# Nanobody replacements against a bacterial DUF494 protein

The target is a bacterial protein of the DUF494 family, possibly a single domain of it. The site was largely helical, combining a hydrophobic patch, several acidic side chains and exposed aromatic rings.

Target: MYRNIMDVLLALAREIVENDMKIEDAIIKIDDSGLNLDHIREELSVIERTSLMSDEEADALKSLLIYLLMRNTDLDHDDIYAMVFGSGRTILWN

Starting nanobody: QVQLVESGGGLVQVGGSLRLSCVVSGSISRFSAFGWYRQAPGKRREMVADITGVGSTNYAGSVKGRFTISRDNAKKTSYLQMNNVKPEDTGVYYCRLFDESGYWGQGTQVTVSS

Modelled complex:
Amino acid sequence: MYRNIMDVLLALAREIVENDMKIEDAIIKIDDSGLNLDHIREELSVIERTSLMSDEEADALKSLLIYLLMRNTDLDHDDIYAMVFGSGRTILWN
Amino acid sequence: QVQLVESGGGLVQVGGSLRLSCVVSGSISRFSAFGWYRQAPGKRREMVADITGVGSTNYAGSVKGRFTISRDNAKKTSYLQMNNVKPEDTGVYYCRLFDESGYWGQGTQVTVSS
């Protein structure tokens, strides 16, 4: 079964927040995973709508997603931050 | 409401060092990211460095090896250590906090003299 990238990031976010996993260890698990970055915008929207996340867990998930985007794309970092945080007036996800 | 206050700018000789600070007032997430930007006269504002909410750092090619971004979450502060400064580092330096609101600081002037 394909693992959805957002399910992986949510699981790691929960380990960081709930179980005090070291961020360095979460990064290693991401780097070791075969991850598909297609449809990230849609998948972020879906997991935010369908999963229970604390504010801190959502923040951790978004930080891990930013890390992945920076390592795996050539997008400008301004655009990555705007995509993930939506800078108030930017509509990056449908 | 969150405010960002930059400090540490000023005049520095070529090859010298400065440390910029950006202090956040108000409540922020420990996973918020900081960015440092600069704008020289007649040039576009450019990102110089950023530090993500998970602690990874990134630098513009023009400053790699000379500048270091860091953060102290207990003090709600980001630092930009500028070493071996060059004339092209002259400009106004801005701190930005990345979250849903996208807060900016007011800027601090850095002038590199020969």

All structures and outcomes here came from computer prediction, and real binding may differ. Numbering runs sequentially along each chain, without an antibody scheme. Each variant was made from, and compared with, the template: the best design up to that point.

## p.Val54Tyr and p.Glu100Arg

Combining p.Val54Tyr in CDR2 with p.Glu100Arg in CDR3 gave a variant that scored above the starting design. Val54 had rested against target Ile23, Ile27 and Ser63, whereas the larger tyrosine met target Ile23 and Tyr67. Glu100 had paired with target Lys62; arginine instead lay against target Asp55 and Asp59, forming a salt bridge with the latter. Binder Phe31 lost its contact with target Glu56 and its backbone hydrogen bond to target Ser63. Either aromatic packing or the better charge match could explain the gain, and both replacements entered the template.

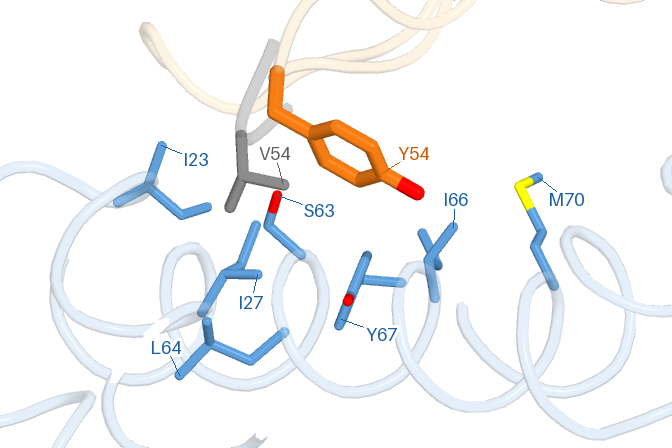
The p.Val54Tyr replacement, old side chain gray and new orange, with target residues including Ile23, Ile27 and Tyr67 in blue. Dashes in these pictures mark polar contacts in a single prediction; the description keeps to bonds found in a majority of the models.

## p.Ile28Val and p.Asp99Ser

With p.Ile28Val and p.Asp99Ser, the variant scored far below the template and could not be placed reliably. Ile28 in CDR1 had made no lasting target contact, and Asp99 in CDR3 had only grazed target Phe85, so contacts did not explain the drop.

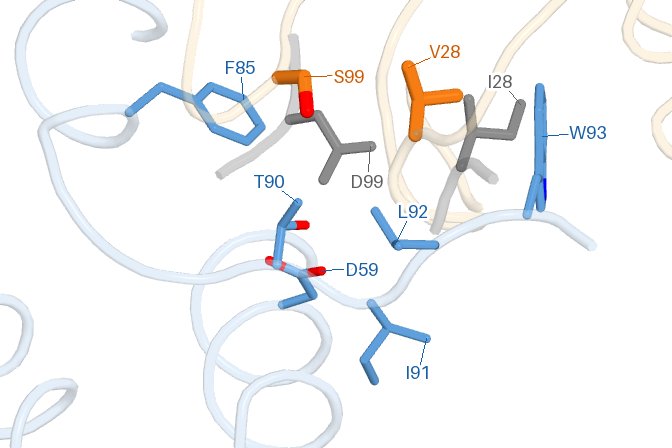
The p.Ile28Val and p.Asp99Ser replacements, with target Asp59, Phe85 and Trp93.

## p.Arg30Tyr and p.Phe98Met

The pairing of p.Arg30Tyr and p.Phe98Met also scored far below the template, leaving the binding mode uncertain. It removed a CDR1 salt bridge to target Glu56 and the CDR3 ring that lay against target Tyr81 and Phe85. Either loss may have mattered.

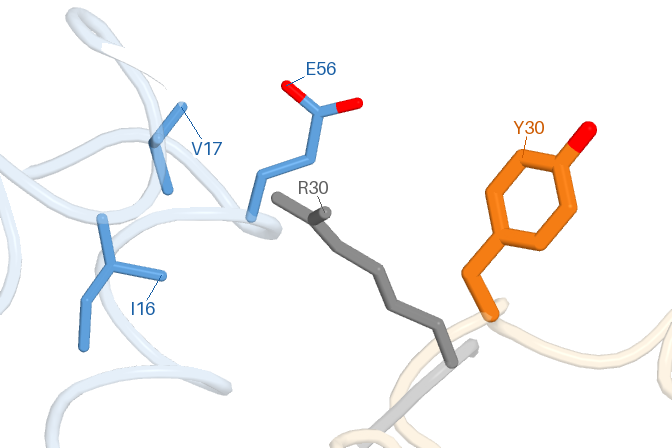
The p.Arg30Tyr replacement, with target Ile16, Val17 and Glu56.

## p.Asp99Ser

Alone, p.Asp99Ser scored below the template. Like aspartate, serine only brushed target Phe85, and binder Phe31 regained its links to target Glu56 and Ser63, so the contacts offered no clear cause. The milder decline suggested that p.Ile28Val had contributed to the earlier one.

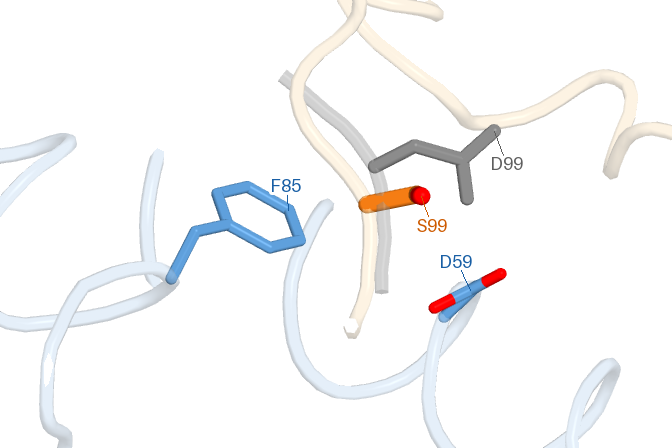
The p.Asp99Ser replacement, with target Asp59 and Phe85.

## p.Phe31Val and p.Phe98Tyr

A variant carrying p.Phe31Val and p.Phe98Tyr scored far below the template, with no dependable model of the complex. Phe31 in CDR1 had nestled among target Ile16, Ile23, Asp59, Ala60 and Ser63, a space valine probably could not fill. The hydroxyl added at binder position 98 may also have contributed.

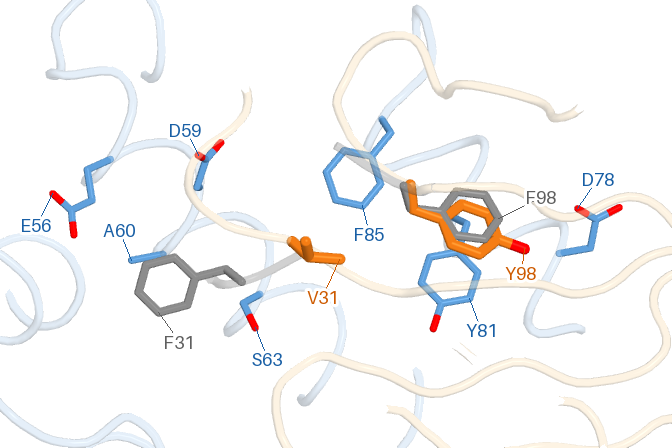
The p.Phe31Val and p.Phe98Tyr variant laid onto the earlier pose, with target Asp59, Ala60, Tyr81 and Phe85.

## p.Phe31Met and p.Ala33Ile

Together in CDR1, p.Phe31Met and p.Ala33Ile scored far below the template and yielded no trustworthy placement. Methionine kept hydrophobic character but lacked the flat, rigid ring. Ala33 had sat against target Tyr81, where a branched isoleucine might have been too bulky.

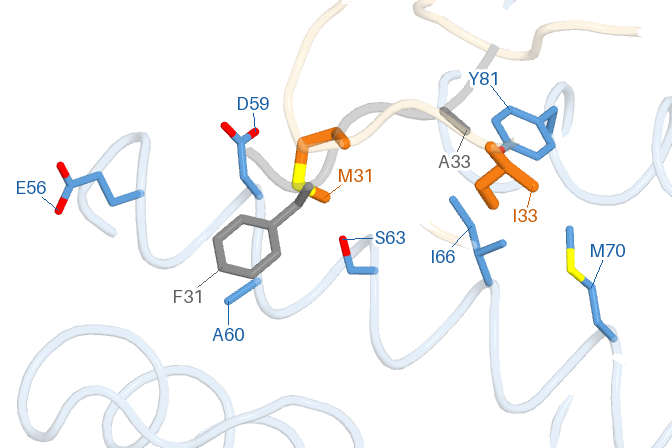
The p.Phe31Met and p.Ala33Ile replacements, with target Ala60, Ser63 and Tyr81.

## p.Thr52Asn

By itself, p.Thr52Asn scored far below the template, and the nanobody's position became uncertain. Thr52 in CDR2 had leaned on target Met70. Its methyl group presumably suited that nonpolar neighbor better than an amide did.

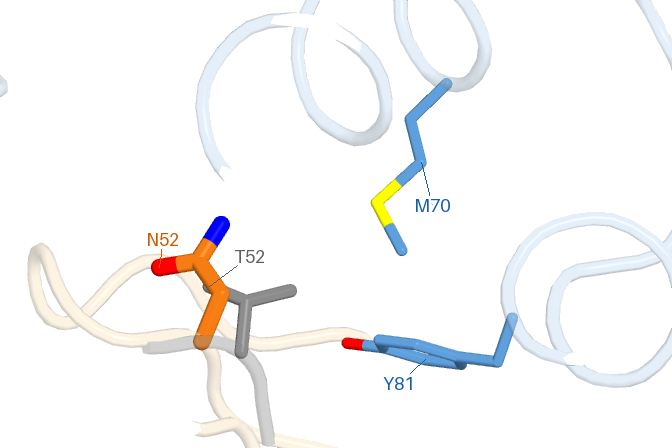
The p.Thr52Asn replacement, with target Met70 and Tyr81.

## p.Asp99Ser and p.Gly102Ser

When p.Asp99Ser was joined by p.Gly102Ser, the variant scored far above the template. Ser99 now hydrogen-bonded to target Asp59, which an aspartate would tend to repel. Binder Arg96 gained a salt bridge to target Asp78, while binder Tyr54 and the Phe31 backbone both engaged target Ser63. Binder Asp50 stopped packing against target His77.

Ser102 made no persistent target contact. Because p.Asp99Ser alone had scored lower, replacing the flexible glycine may have helped indirectly by shaping CDR3. Both replacements were kept.

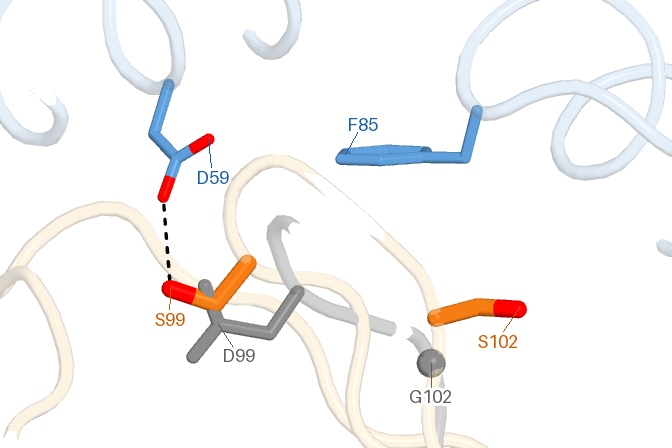
The p.Asp99Ser and p.Gly102Ser replacements, with target Asp59 and Phe85.

## p.Arg100Glu

The reversion p.Arg100Glu scored far below the new template and had no convincing binding mode. Arg100 had by now formed a salt bridge with target Asp55 and hydrogen bonds to the backbone of target Thr50, Met53 and Ser54. Its own backbone had bonded to target Asp59 and Lys62. Glutamate could not supply arginine's side-chain donors and probably met repulsion from the aspartates.

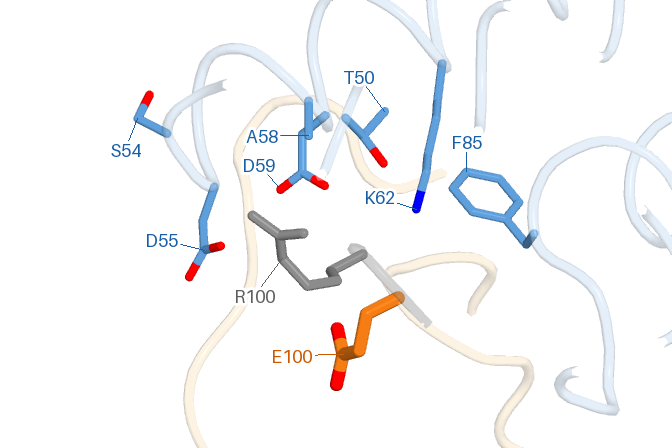
The p.Arg100Glu replacement, with target Thr50, Ser54, Asp55 and Asp59.

## p.Tyr54Phe and p.Ser99Gly

Introducing p.Tyr54Phe with p.Ser99Gly produced a variant that scored far below the template. Phe54 kept target Ile23 and Ser63 but exchanged target Ile27, Ile66 and Tyr67 for Ile16, Ala60 and Leu64. Gly99 lost the hydrogen bond to target Asp59.

CDR1 contacts shifted too: Phe31 lost target Ile23 and its bond to target Ser63, and Ser29 no longer packed on target Asp59. New links from binder Arg30 to target Asp20 and binder Ser32 to target Asp59 apparently did not compensate. Either missing hydroxyl could have been responsible.

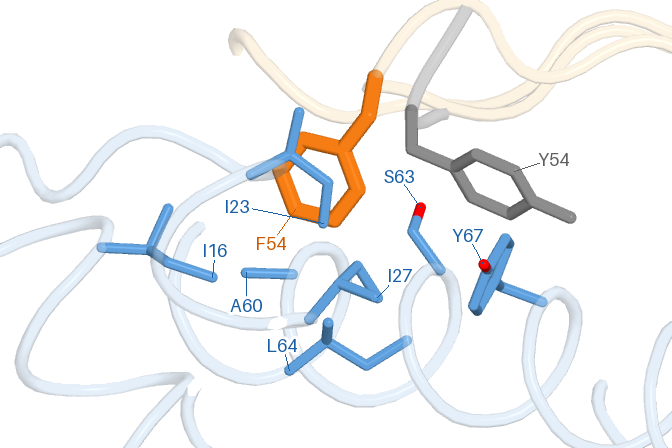
The p.Tyr54Phe replacement, with target Ile16, Ile23, Leu64 and Tyr67.

## p.Ser29Tyr and p.Ile51Val

The variant with p.Ser29Tyr and p.Ile51Val scored far below the template, its placement unresolved. Ser29 in CDR1 had fitted against target Glu56 and Asp59, hydrogen-bonding to the latter, and a ring may have crowded that spot. Ile51 in CDR2 had only skimmed target Tyr81.

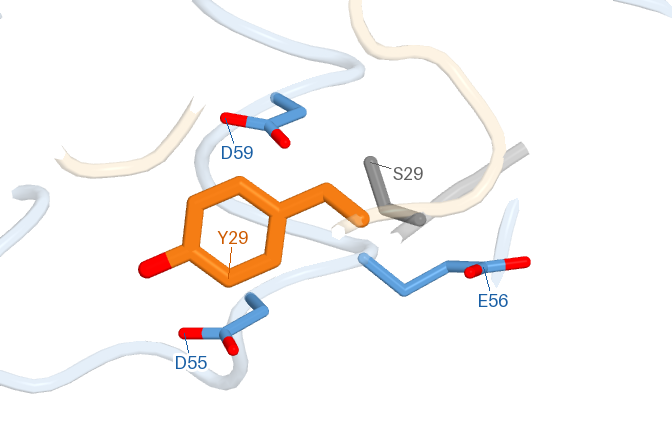
The p.Ser29Tyr variant laid onto the earlier pose, with target Asp55, Glu56 and Asp59.

## p.Asp50Asn

In CDR2, p.Asp50Asn scored above the template. Like aspartate, asparagine hydrogen-bonded to target His77 and Tyr81 and lay against the tyrosine ring. With contacts unchanged, the benefit may have come from shedding a negative charge near an acidic surface. This variant became the template.

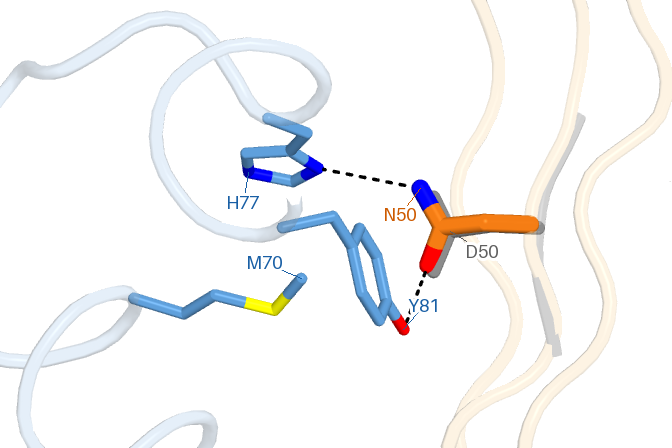
The p.Asp50Asn replacement, with target Met70, His77 and Tyr81.

## p.Ser29His

The single replacement p.Ser29His scored far below the template and gave no credible complex. Histidine can form hydrogen bonds, but its ring, like tyrosine's, was probably too large for serine's place beside target Glu56 and Asp59.

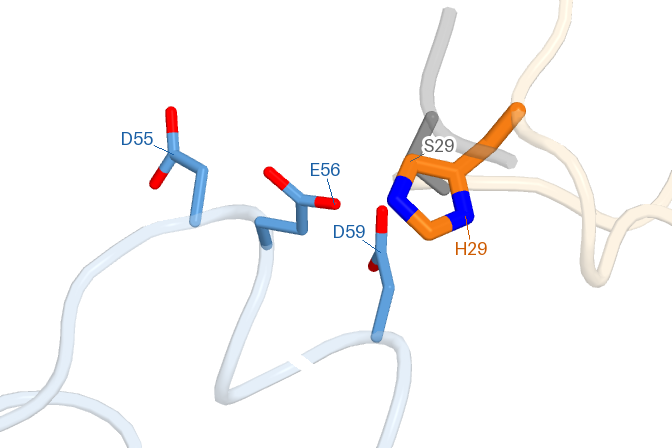
The p.Ser29His replacement, with target Asp55, Glu56 and Asp59.

## p.Ile51Gln and p.Phe98Tyr

Made together, p.Ile51Gln and p.Phe98Tyr scored far below the template. Gln51 lost a marginal contact with target Tyr81, Tyr98 still met target Tyr81 and Phe85, and binder Tyr54 gained target Ile66. These small changes did not explain the result. A polar residue at 51 may have unsettled CDR2, or the hydroxyl at 98 may have been poorly accommodated.

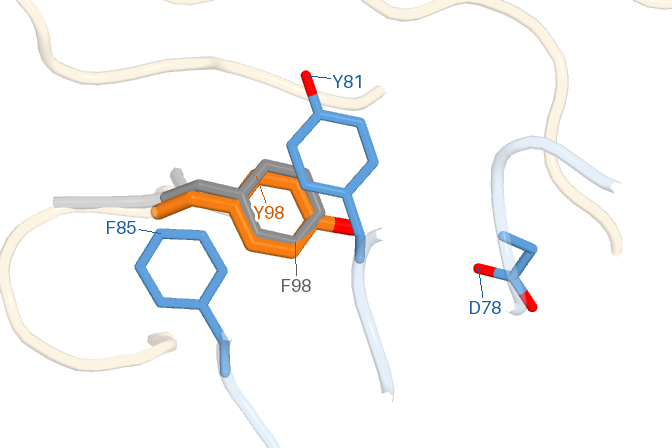
The p.Phe98Tyr replacement, with target Asp78, Tyr81 and Phe85.

## p.Phe31His and p.Ser99Ala

With p.Phe31His and p.Ser99Ala in place, the variant scored far below the template and its orientation was unclear. Histidine brought a polar ring to the patch around target Ile16 and Ile23, while alanine lacked the hydroxyl that had bonded to target Asp59. Their effects could not be separated.

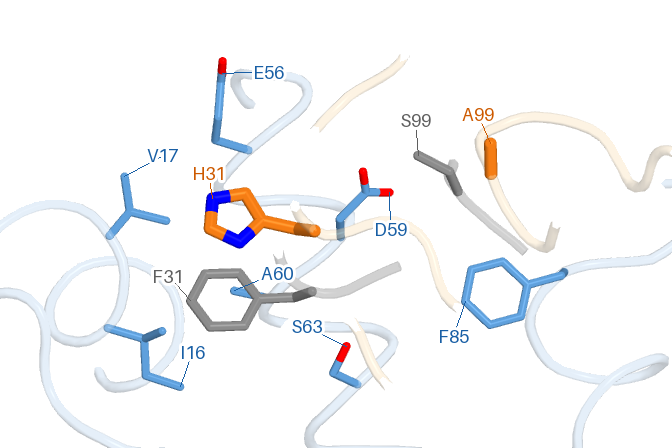
The p.Phe31His and p.Ser99Ala replacements, with target Ile16, Asp59 and Ala60.

## p.Phe31Ala and p.Phe98Leu

Coupling p.Phe31Ala with p.Phe98Leu gave a variant that scored far below the template and docked differently. Ala31 left the patch around target Ile16 and Ile23 for target Lys62, Ser63 and Phe85. Leu98 kept target Tyr81 but lost Phe85. One or both rings had probably helped fix the orientation.

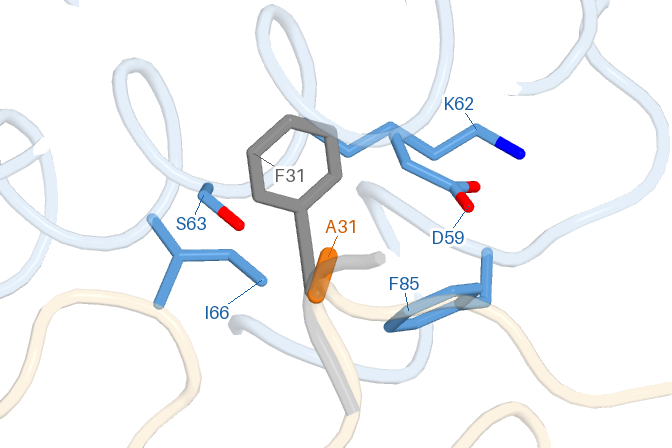
The p.Phe31Ala replacement, with the old binder laid onto the new pose and target Lys62, Ser63 and Phe85 drawn.

## The resulting design

The best design carried p.Asp50Asn, p.Val54Tyr, p.Asp99Ser, p.Glu100Arg and p.Gly102Ser. It scored far above the starting nanobody, with a confidently predicted interface.

Final nanobody: QVQLVESGGGLVQVGGSLRLSCVVSGSISRFSAFGWYRQAPGKRREMVANITGYGSTNYAGSVKGRFTISRDNAKKTSYLQMNNVKPEDTGVYYCRLFSRSSYWGQGTQVTVSS

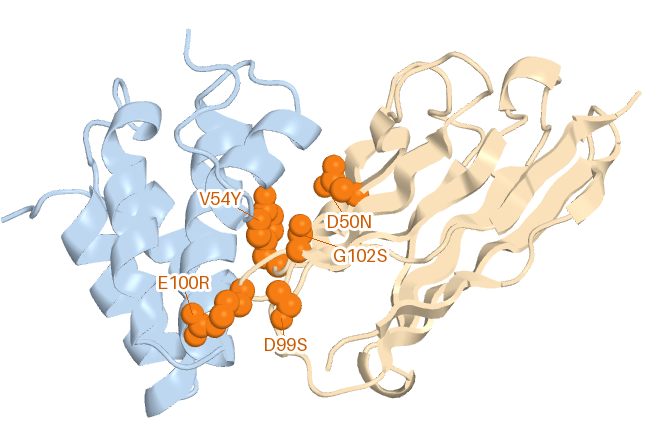
The whole final complex, target pale blue and binder pale orange, with side chains that differ from the start as orange spheres.

## What the target wants

The predictions favored aromatic packing at three binder positions: Phe31 against target Ile16, Ile23 and Ala60; Tyr54 against target Ile23, Ile27 and Tyr67; and Phe98 against target Tyr81 and Phe85. Every variant altering those rings scored far lower, though each carried two replacements.

Acidic target residues were best met by positive charges and small hydrogen-bond donors. Binder Arg30, Arg96 and Arg100 paired with target Glu56, Asp78 and Asp55, respectively, while binder Ser29 and Ser99 bonded to target Asp59. Ser99 was favored only alongside Ser102. In CDR2, neutral Asn50 suited target His77 and Tyr81, and Thr52 suited target Met70. Binder Ala33, Tyr37, Met47 and Asn58 completed the contacts around target His77, Asp78 and Tyr81.

The predictions argued most directly against a ring at binder position 29, asparagine at 52 and negative charge at 100, and less strongly against aspartate at 50. They also suggested caution with binder Ile28 and Ile51, despite their scant contact with the target.